A protein surface that sets alanines and glycines beside arginines poses a chemical problem: a binder has little to grip, and must accommodate both exposed backbone and long, charged side chains. The site on this target, a DUF1330 domain-containing protein, was such a surface, spanning a helix, a loop and a strand. All structures and binding effects described here were computed, not measured.

Target sequence: MPAYLYGNIEVTRPDLYEEYRREVPALIAAHGGRYLVRGGAVSVLEGSGVPQRQVILEFPDMAHLQAFYTSPDYQRLVKIRQSASTGTLLAIEGC

Starting minibinder, 80 residues: SALEELEEYFEETLESLKRYFRRLRAEGRFDEKYAYDLFRRQVESLHREFVERGKVSQEEFDRLKRKYEEKFRRFIEEIR

In silico complex, binder last:
């Protein structure tokens, strides 16, 4: 069953966030992941406010997603992302 | 435009892979076959996003693909 990493991210330090954004695609690919959404345009159908940057990744399964997230290479980038943004990251089991 | 966006994503992909494989090379973990496999998977993902969804033509995609394949090959030769 595929697994999904969902991110709702507010960028607070754009220059630092660009370091993260430029390095992370290779790591995602290295763990078998691919982008389904990477900062695409958002239309609000219900609710208030305009959502921040939305990211959705697909991995072969939860084990691959967890291996990506916990990898030393990614954990270095987590520190950069957290210093450059706020928001939520979720790991979601697919069908 | 969609073509400009595609080229931007190709450039980001190339730069991300170059940084990653330079780091692996410095750590003694570089594998040329793996590097080409990873590049190929990234190109396939872009094809799905832009060509299969009708955003750019196959011909436009193939032109950029060839450009970035050559850039990637030169990079691999540099760090080999």
């Amino acid at each position: 069953m595929p697994a999904y990493l969902y991110g709702n991210i507010e960028v607070t330090r754009p220059d630092l966030y660009e370091e993260y954004r430029r390095e992370v695609p290779a790591l995602i690919a290295a763990h078998g992941g691919r982008y389904l959404v990477r900062g695409g345009a958002v239309s609000v159908l219900e609710g208030s406010g305009v959502p921040q940057r939305q990211v959705i990744l697909e991995f072969p399964d939860m084990a691959h997603l967890q291996a990506f997230y916990t990898s030393p290479d990614y954990q270095r980038l987590v520190k950069i992302r957290q210093s450059a943004s706020t928001g939520t990251l979720l790991a979601i089991e697919g069908c | 435009s969609a073509l400009e966006e595609l080229e931007e994503y190709f450039e980001e992909t190339l730069e991300s892979l170059k940084r990653y494989f330079r780091r692996l090379r410095a750590e003694g973990r570089f594998d040329e076959k793996y590097a080409y496999d990873l590049f190929r998977r990234q190109v396939e993902s872009l094809h799905r996003e832009f060509v299969e969804r009708g955003k750019v033509s196959q011909e436009e995609f193939d032109r950029l693909k060839r450009k970035y394949e050559e850039k990637f090959r030169r990079f691999i030769e540099e760090i080999r």

The binder's first two helices lay against the target helix running through R21 to A30 and reached target strand residues R34 and R38. Each trial altered the best design so far, called the incumbent. Swap positions always refer to the binder.

Swapping Y to D at position 20 left a weaker predicted binder. The tyrosine, in helix 1, had rested on target A26, L27 and A30, whereas the aspartate variant could not be placed reliably. A short, charged side chain was probably a poor cover for that nonpolar patch.

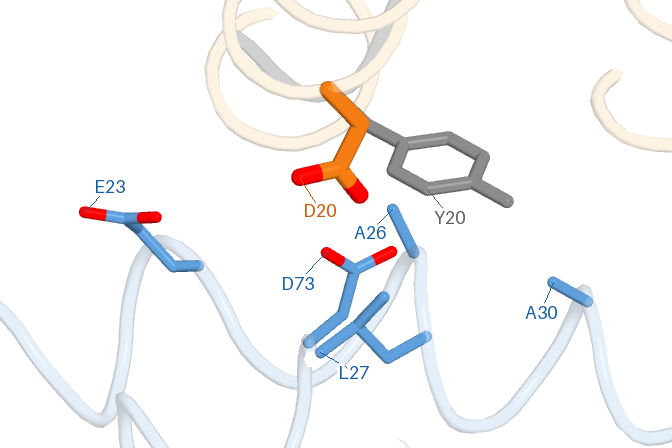
Y to D at position 20, overlaid on the earlier pose, with the old side chain gray, the new one orange, and target residues including A26, L27 and A30 blue. These views use one predicted model apiece and draw its polar contacts as dashes; only those that persist from model to model count as bonds in the text.

Versus the incumbent, R to I at position 19 with R to F at position 48 was predicted to bind far better. The arginines had sat near target R22 and R34, respectively. Now isoleucine packed against target R22 and E23, and phenylalanine against R34. Trading charge repulsion for nonpolar contact plausibly helped, though neither swap was tested alone. Both were carried forward.

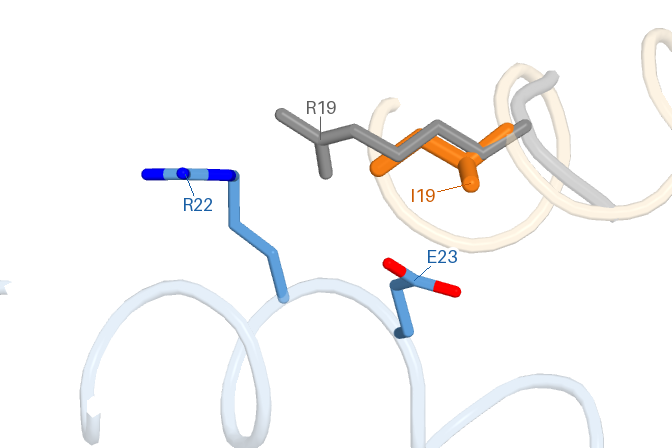
R to I at position 19, with target R22 and E23.

The pairing of S to K at position 16 and Y to K at position 20 deserved a look, because it greatly impaired modelled binding. Serine had hydrogen-bonded to the backbone of target R22, E23 and A26, and tyrosine had covered A26 and L27. No dependable pose emerged, and this trial could not apportion the blame.

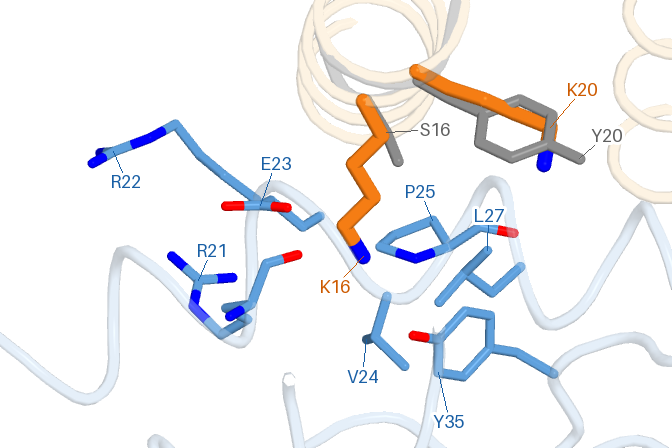
S to K at position 16 and Y to K at position 20, overlaid on the earlier pose near target R22, E23, P25 and L27.

All told, the variant with R to Y at position 41 was predicted to bind more strongly. The arginine, in helix 2, had only grazed the target. Tyrosine lay against target A29, G32 and G33 and hydrogen-bonded to the glycines' backbone, which, unshielded by side chains, probably welcomed a flat ring with a polar tip. The swap was kept.

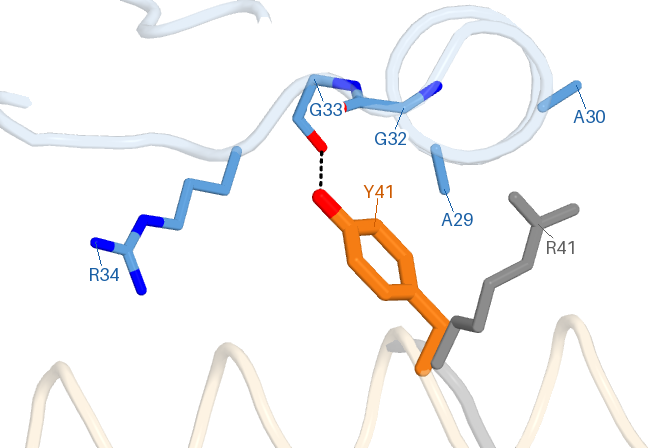
R to Y at position 41, with target A29, G32 and G33.

Swapping Y to S at position 20 and R to L at position 23 left a much weaker predicted binder, with no trustworthy pose. Gone were the ring over target A26, L27 and A30 and the arginine that paired with target D73. Any relief of repulsion from target R76 apparently failed to compensate.

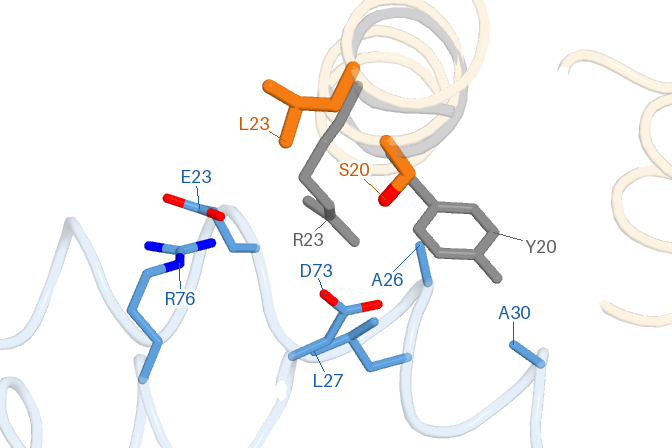
Y to S at position 20 and R to L at position 23, overlaid on the earlier pose near target L27, A30, D73 and R76.

Against the incumbent, Y to E at position 41 bound worse in the model. Glutamate held no lasting contact where tyrosine had packed and hydrogen-bonded, supporting the idea that the target's glycine loop suited a ring.

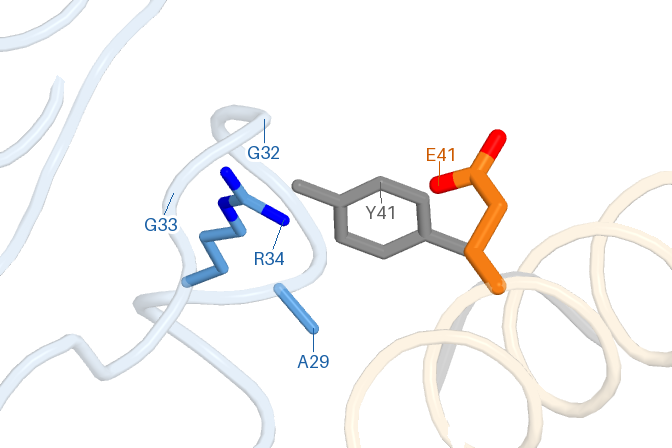
Y to E at position 41, with target A29, G32 and G33.

The swap of S to Q at position 16 merited attention, since it sharply reduced predicted binding. Serine had nestled against target P25 and A26 while bonding to the helix backbone, and the variant found no convincing pose. Glutamine can also form hydrogen bonds, so its length was the likelier problem.

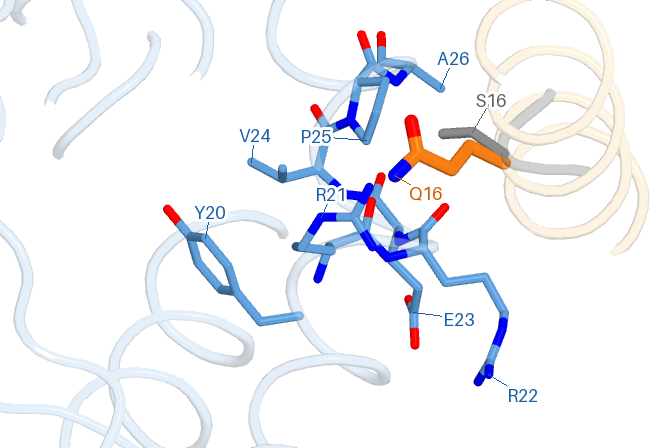
S to Q at position 16, overlaid on the earlier pose near target R22, E23, P25 and A26.

Overall, the variant with T to D at position 13 was computed to bind more strongly. Threonine had made no consistent contact, while aspartate formed a salt bridge with target R38. Binder E49 lost its own bridge to that arginine, but binder Y9 and Q42 gained hydrogen bonds to the backbone of target R38 and P25, respectively. This variant became the incumbent.

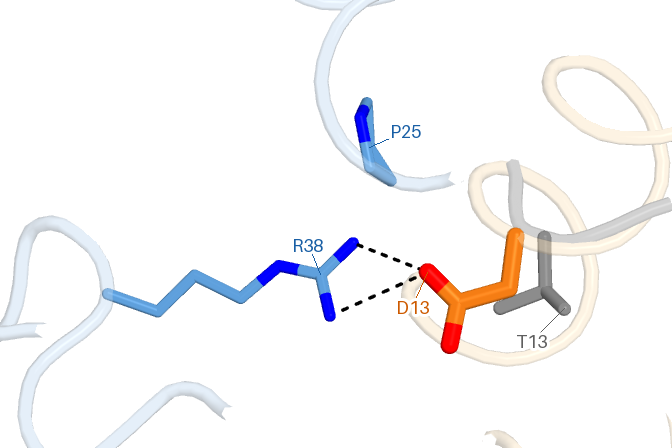
T to D at position 13, with target P25 and R38.

Swapping E to Y at position 12 and S to L at position 16 gave a far weaker predicted binder that could not be positioned with confidence. Glutamate had formed salt bridges with target R21 and R38. Losing those, crowding leucine into the serine's niche, or both could have been responsible.

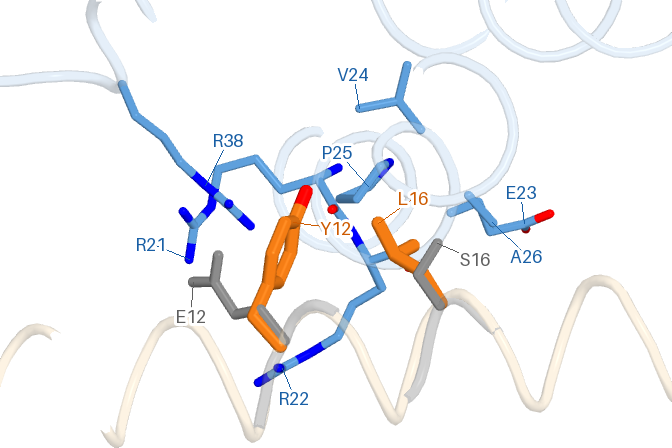
E to Y at position 12 and S to L at position 16, overlaid on the earlier pose near target R21, P25 and R38.

Compared with the incumbent, R to Y at position 23 with Y to I at position 34 was predicted to bind worse. At position 23, salt bridges with target E23 and D73 gave way to a hydrogen bond to D73. Position 34 lost its faint touch on target A30, and binder Q42 its bond to target P25. The lost charge pairing was a plausible but unisolated cause.

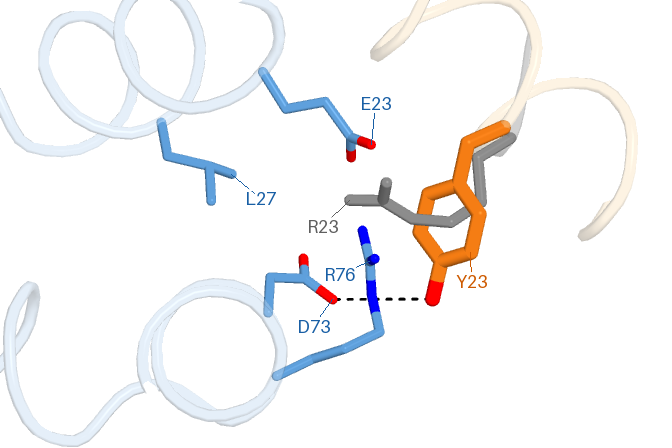
R to Y at position 23, with target E23, L27, D73 and R76.

The swap of E to L at position 69 was worth a look, because it impaired computed binding. Neither residue engaged the target from this spot in helix 3. Elsewhere, binder F48 lost its packing on target R34 and binder L17 gained packing on target A26, but the contacts did not explain how the swap acted.

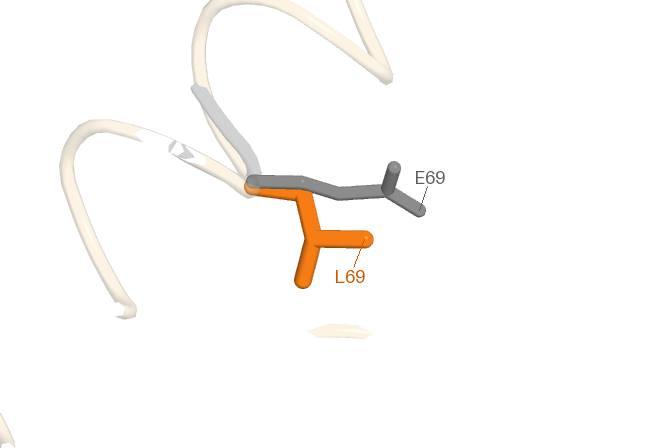
E to L at position 69, with no target residue close enough to draw.

All told, the variant with Y to F at position 20 was predicted to bind about as well, and the incumbent stayed. Phenylalanine still covered target A26 and L27, though not A30. The ring, rather than its hydroxyl, seemed to be what mattered.

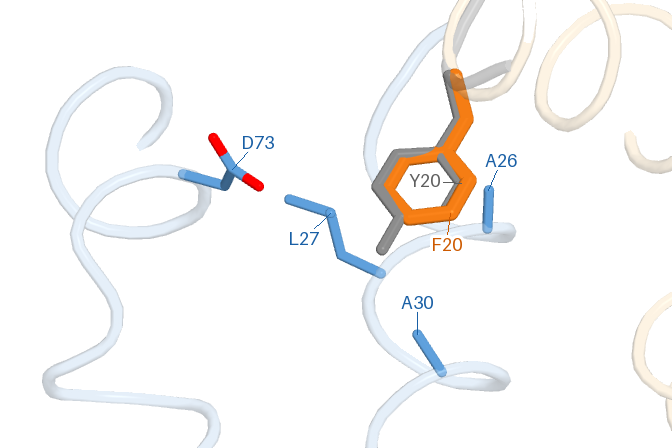
Y to F at position 20, with target A26, L27 and A30.

Swapping Y to H at position 41 and F to W at position 48 left a roughly equal predicted binder, which was not adopted. Histidine retained packing on target A29 and G32 and a backbone hydrogen bond to G33, while tryptophan spanned target R34 and L36. Packing on the target's alanines shifted, with a gain at binder L17 and losses at binder Y20 and L38. Other rings appeared tolerable, although opposing effects might have cancelled.

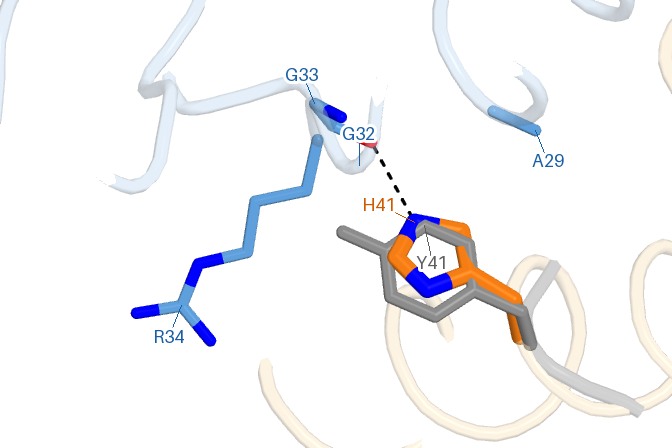
Y to H at position 41, with target A29, G32 and G33.

Versus the incumbent, L to R at position 17 bound far worse in the model and yielded no reliable pose. Leucine had merely brushed target A26, so lost contact explained little. Arginine may have brought bulk and charge into a tight nonpolar space, or disturbed the binder's own fold.

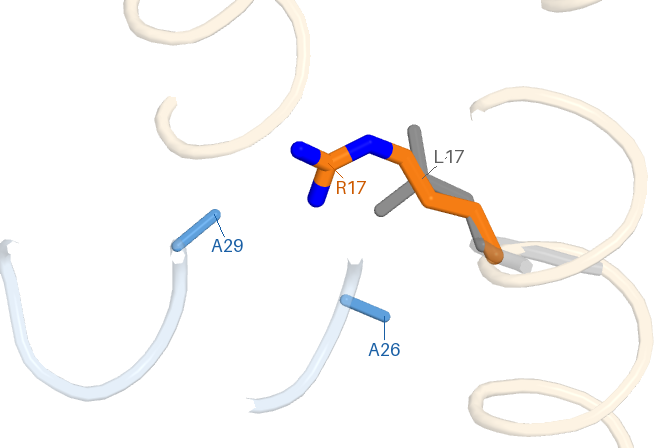
L to R at position 17, overlaid on the earlier pose near target A26 and A29.

The swap of L to K at position 38 deserved attention, as it severely weakened predicted binding. Leucine had reached from helix 2 onto target A29 and A30, and the variant's placement was uncertain. Alanine methyl groups presumably offered nothing to repay stripping water from a charged amine.

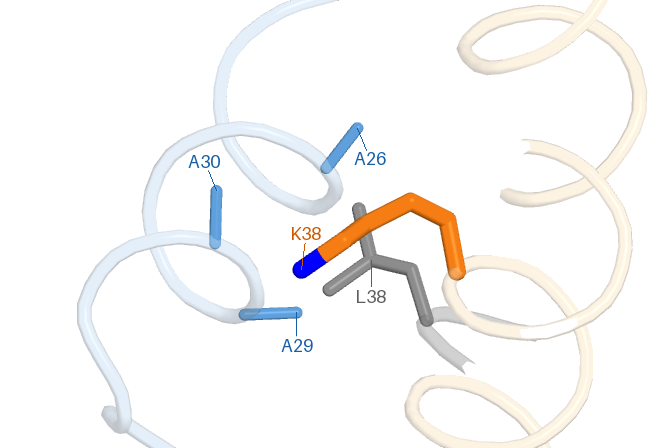
L to K at position 38, with target A26, A29 and A30.

On balance, the variant with E to R at position 77 showed about the same computed binding and was not kept. Neither side chain made sustained target contact from helix 3, consistent with the charge reversal mattering little.

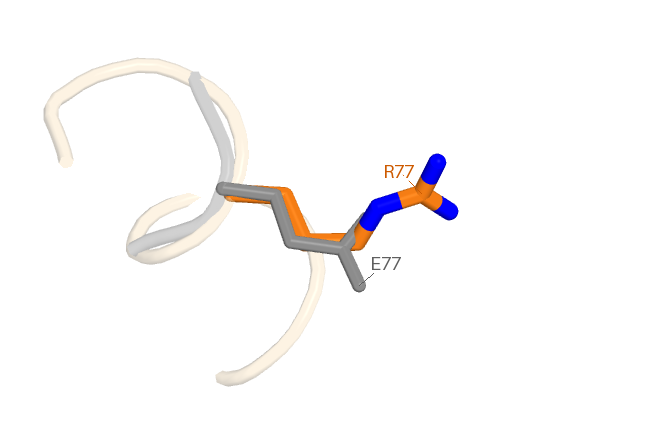
E to R at position 77, with no target residue close enough to draw.

Swapping S to K at position 16, this time alone, left a far weaker predicted binder with no credible pose. Lysine was thus damaging even with binder Y20 intact. Like glutamine, it was probably too long to fit where serine met the target backbone.

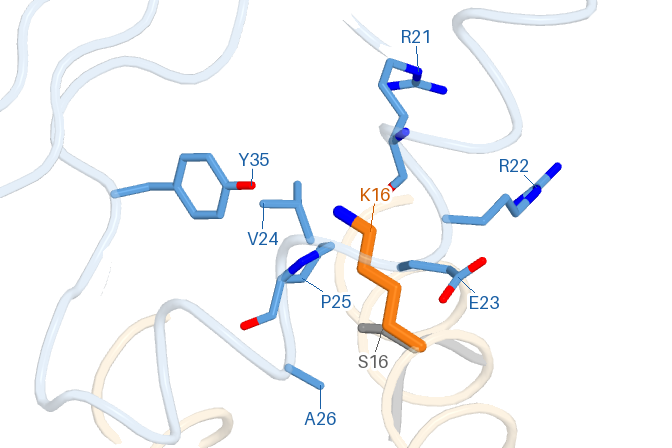
S to K at position 16, overlaid on the earlier pose near target R22, E23, P25 and A26.

Against the incumbent, Y to Q at position 9 with S to Y at position 45 was predicted to bind far worse. The new tyrosine packed against target R34, which serine had only skimmed, and hydrogen-bonded to the backbone of target Y35. However, glutamine scarcely reached target R38, where the old tyrosine had packed and bonded. Binder F48 also lost its packing on target R34, and binder Q42 its bond to target P25. The new contacts seemingly could not offset these losses.

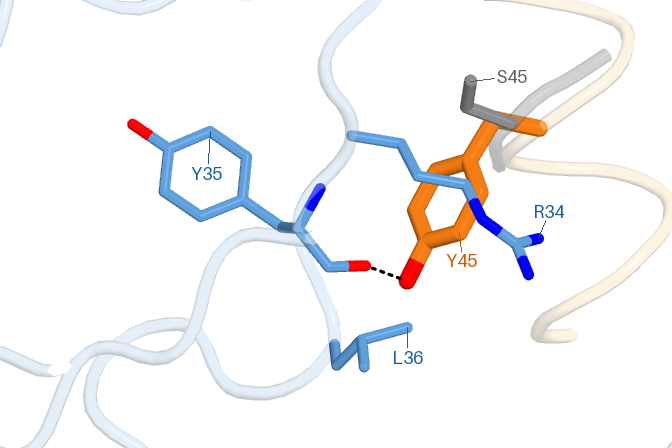
S to Y at position 45, with target R34, Y35 and L36.

The best design overall carried T to D at position 13, R to I at position 19, R to Y at position 41 and R to F at position 48. It was predicted to bind far better than the start, through a confidently modelled interface.

Final sequence: SALEELEEYFEEDLESLKIYFRRLRAEGRFDEKYAYDLFRYQVESLHFEFVERGKVSQEEFDRLKRKYEEKFRRFIEEIR

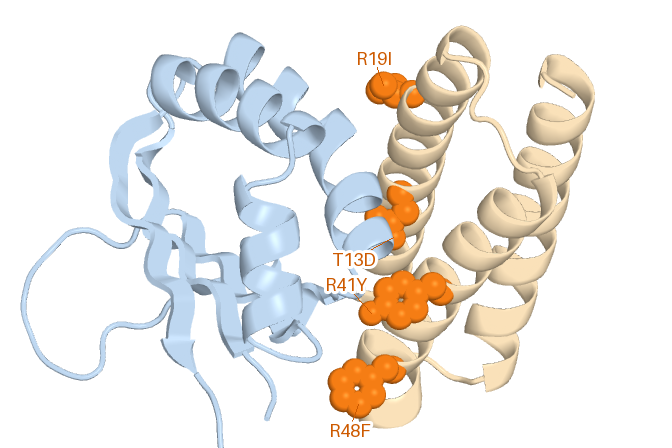
The final complex, with the target pale blue, the binder pale orange, and side chains that differ from the start as orange spheres.

The predictions favored a close fit around the target's alanine-rich helix: a small serine at binder position 16, an aromatic ring at 20, and nonpolar leucines at 17 and 38. Around that center, they favored a hydrogen-bonding ring at 41 for the target's glycine loop and, judged as a pair, hydrophobic residues at 19 and 48 beside target R22 and R34. An acid at 13 suited target R38. Binder Y9, E12 and R23 also looked worth keeping for their polar contacts, though each was changed only alongside another swap.

The predictions argued against larger side chains at binder position 16, charges at 17, 20, 38 or 41, and arginines facing the target's own arginines.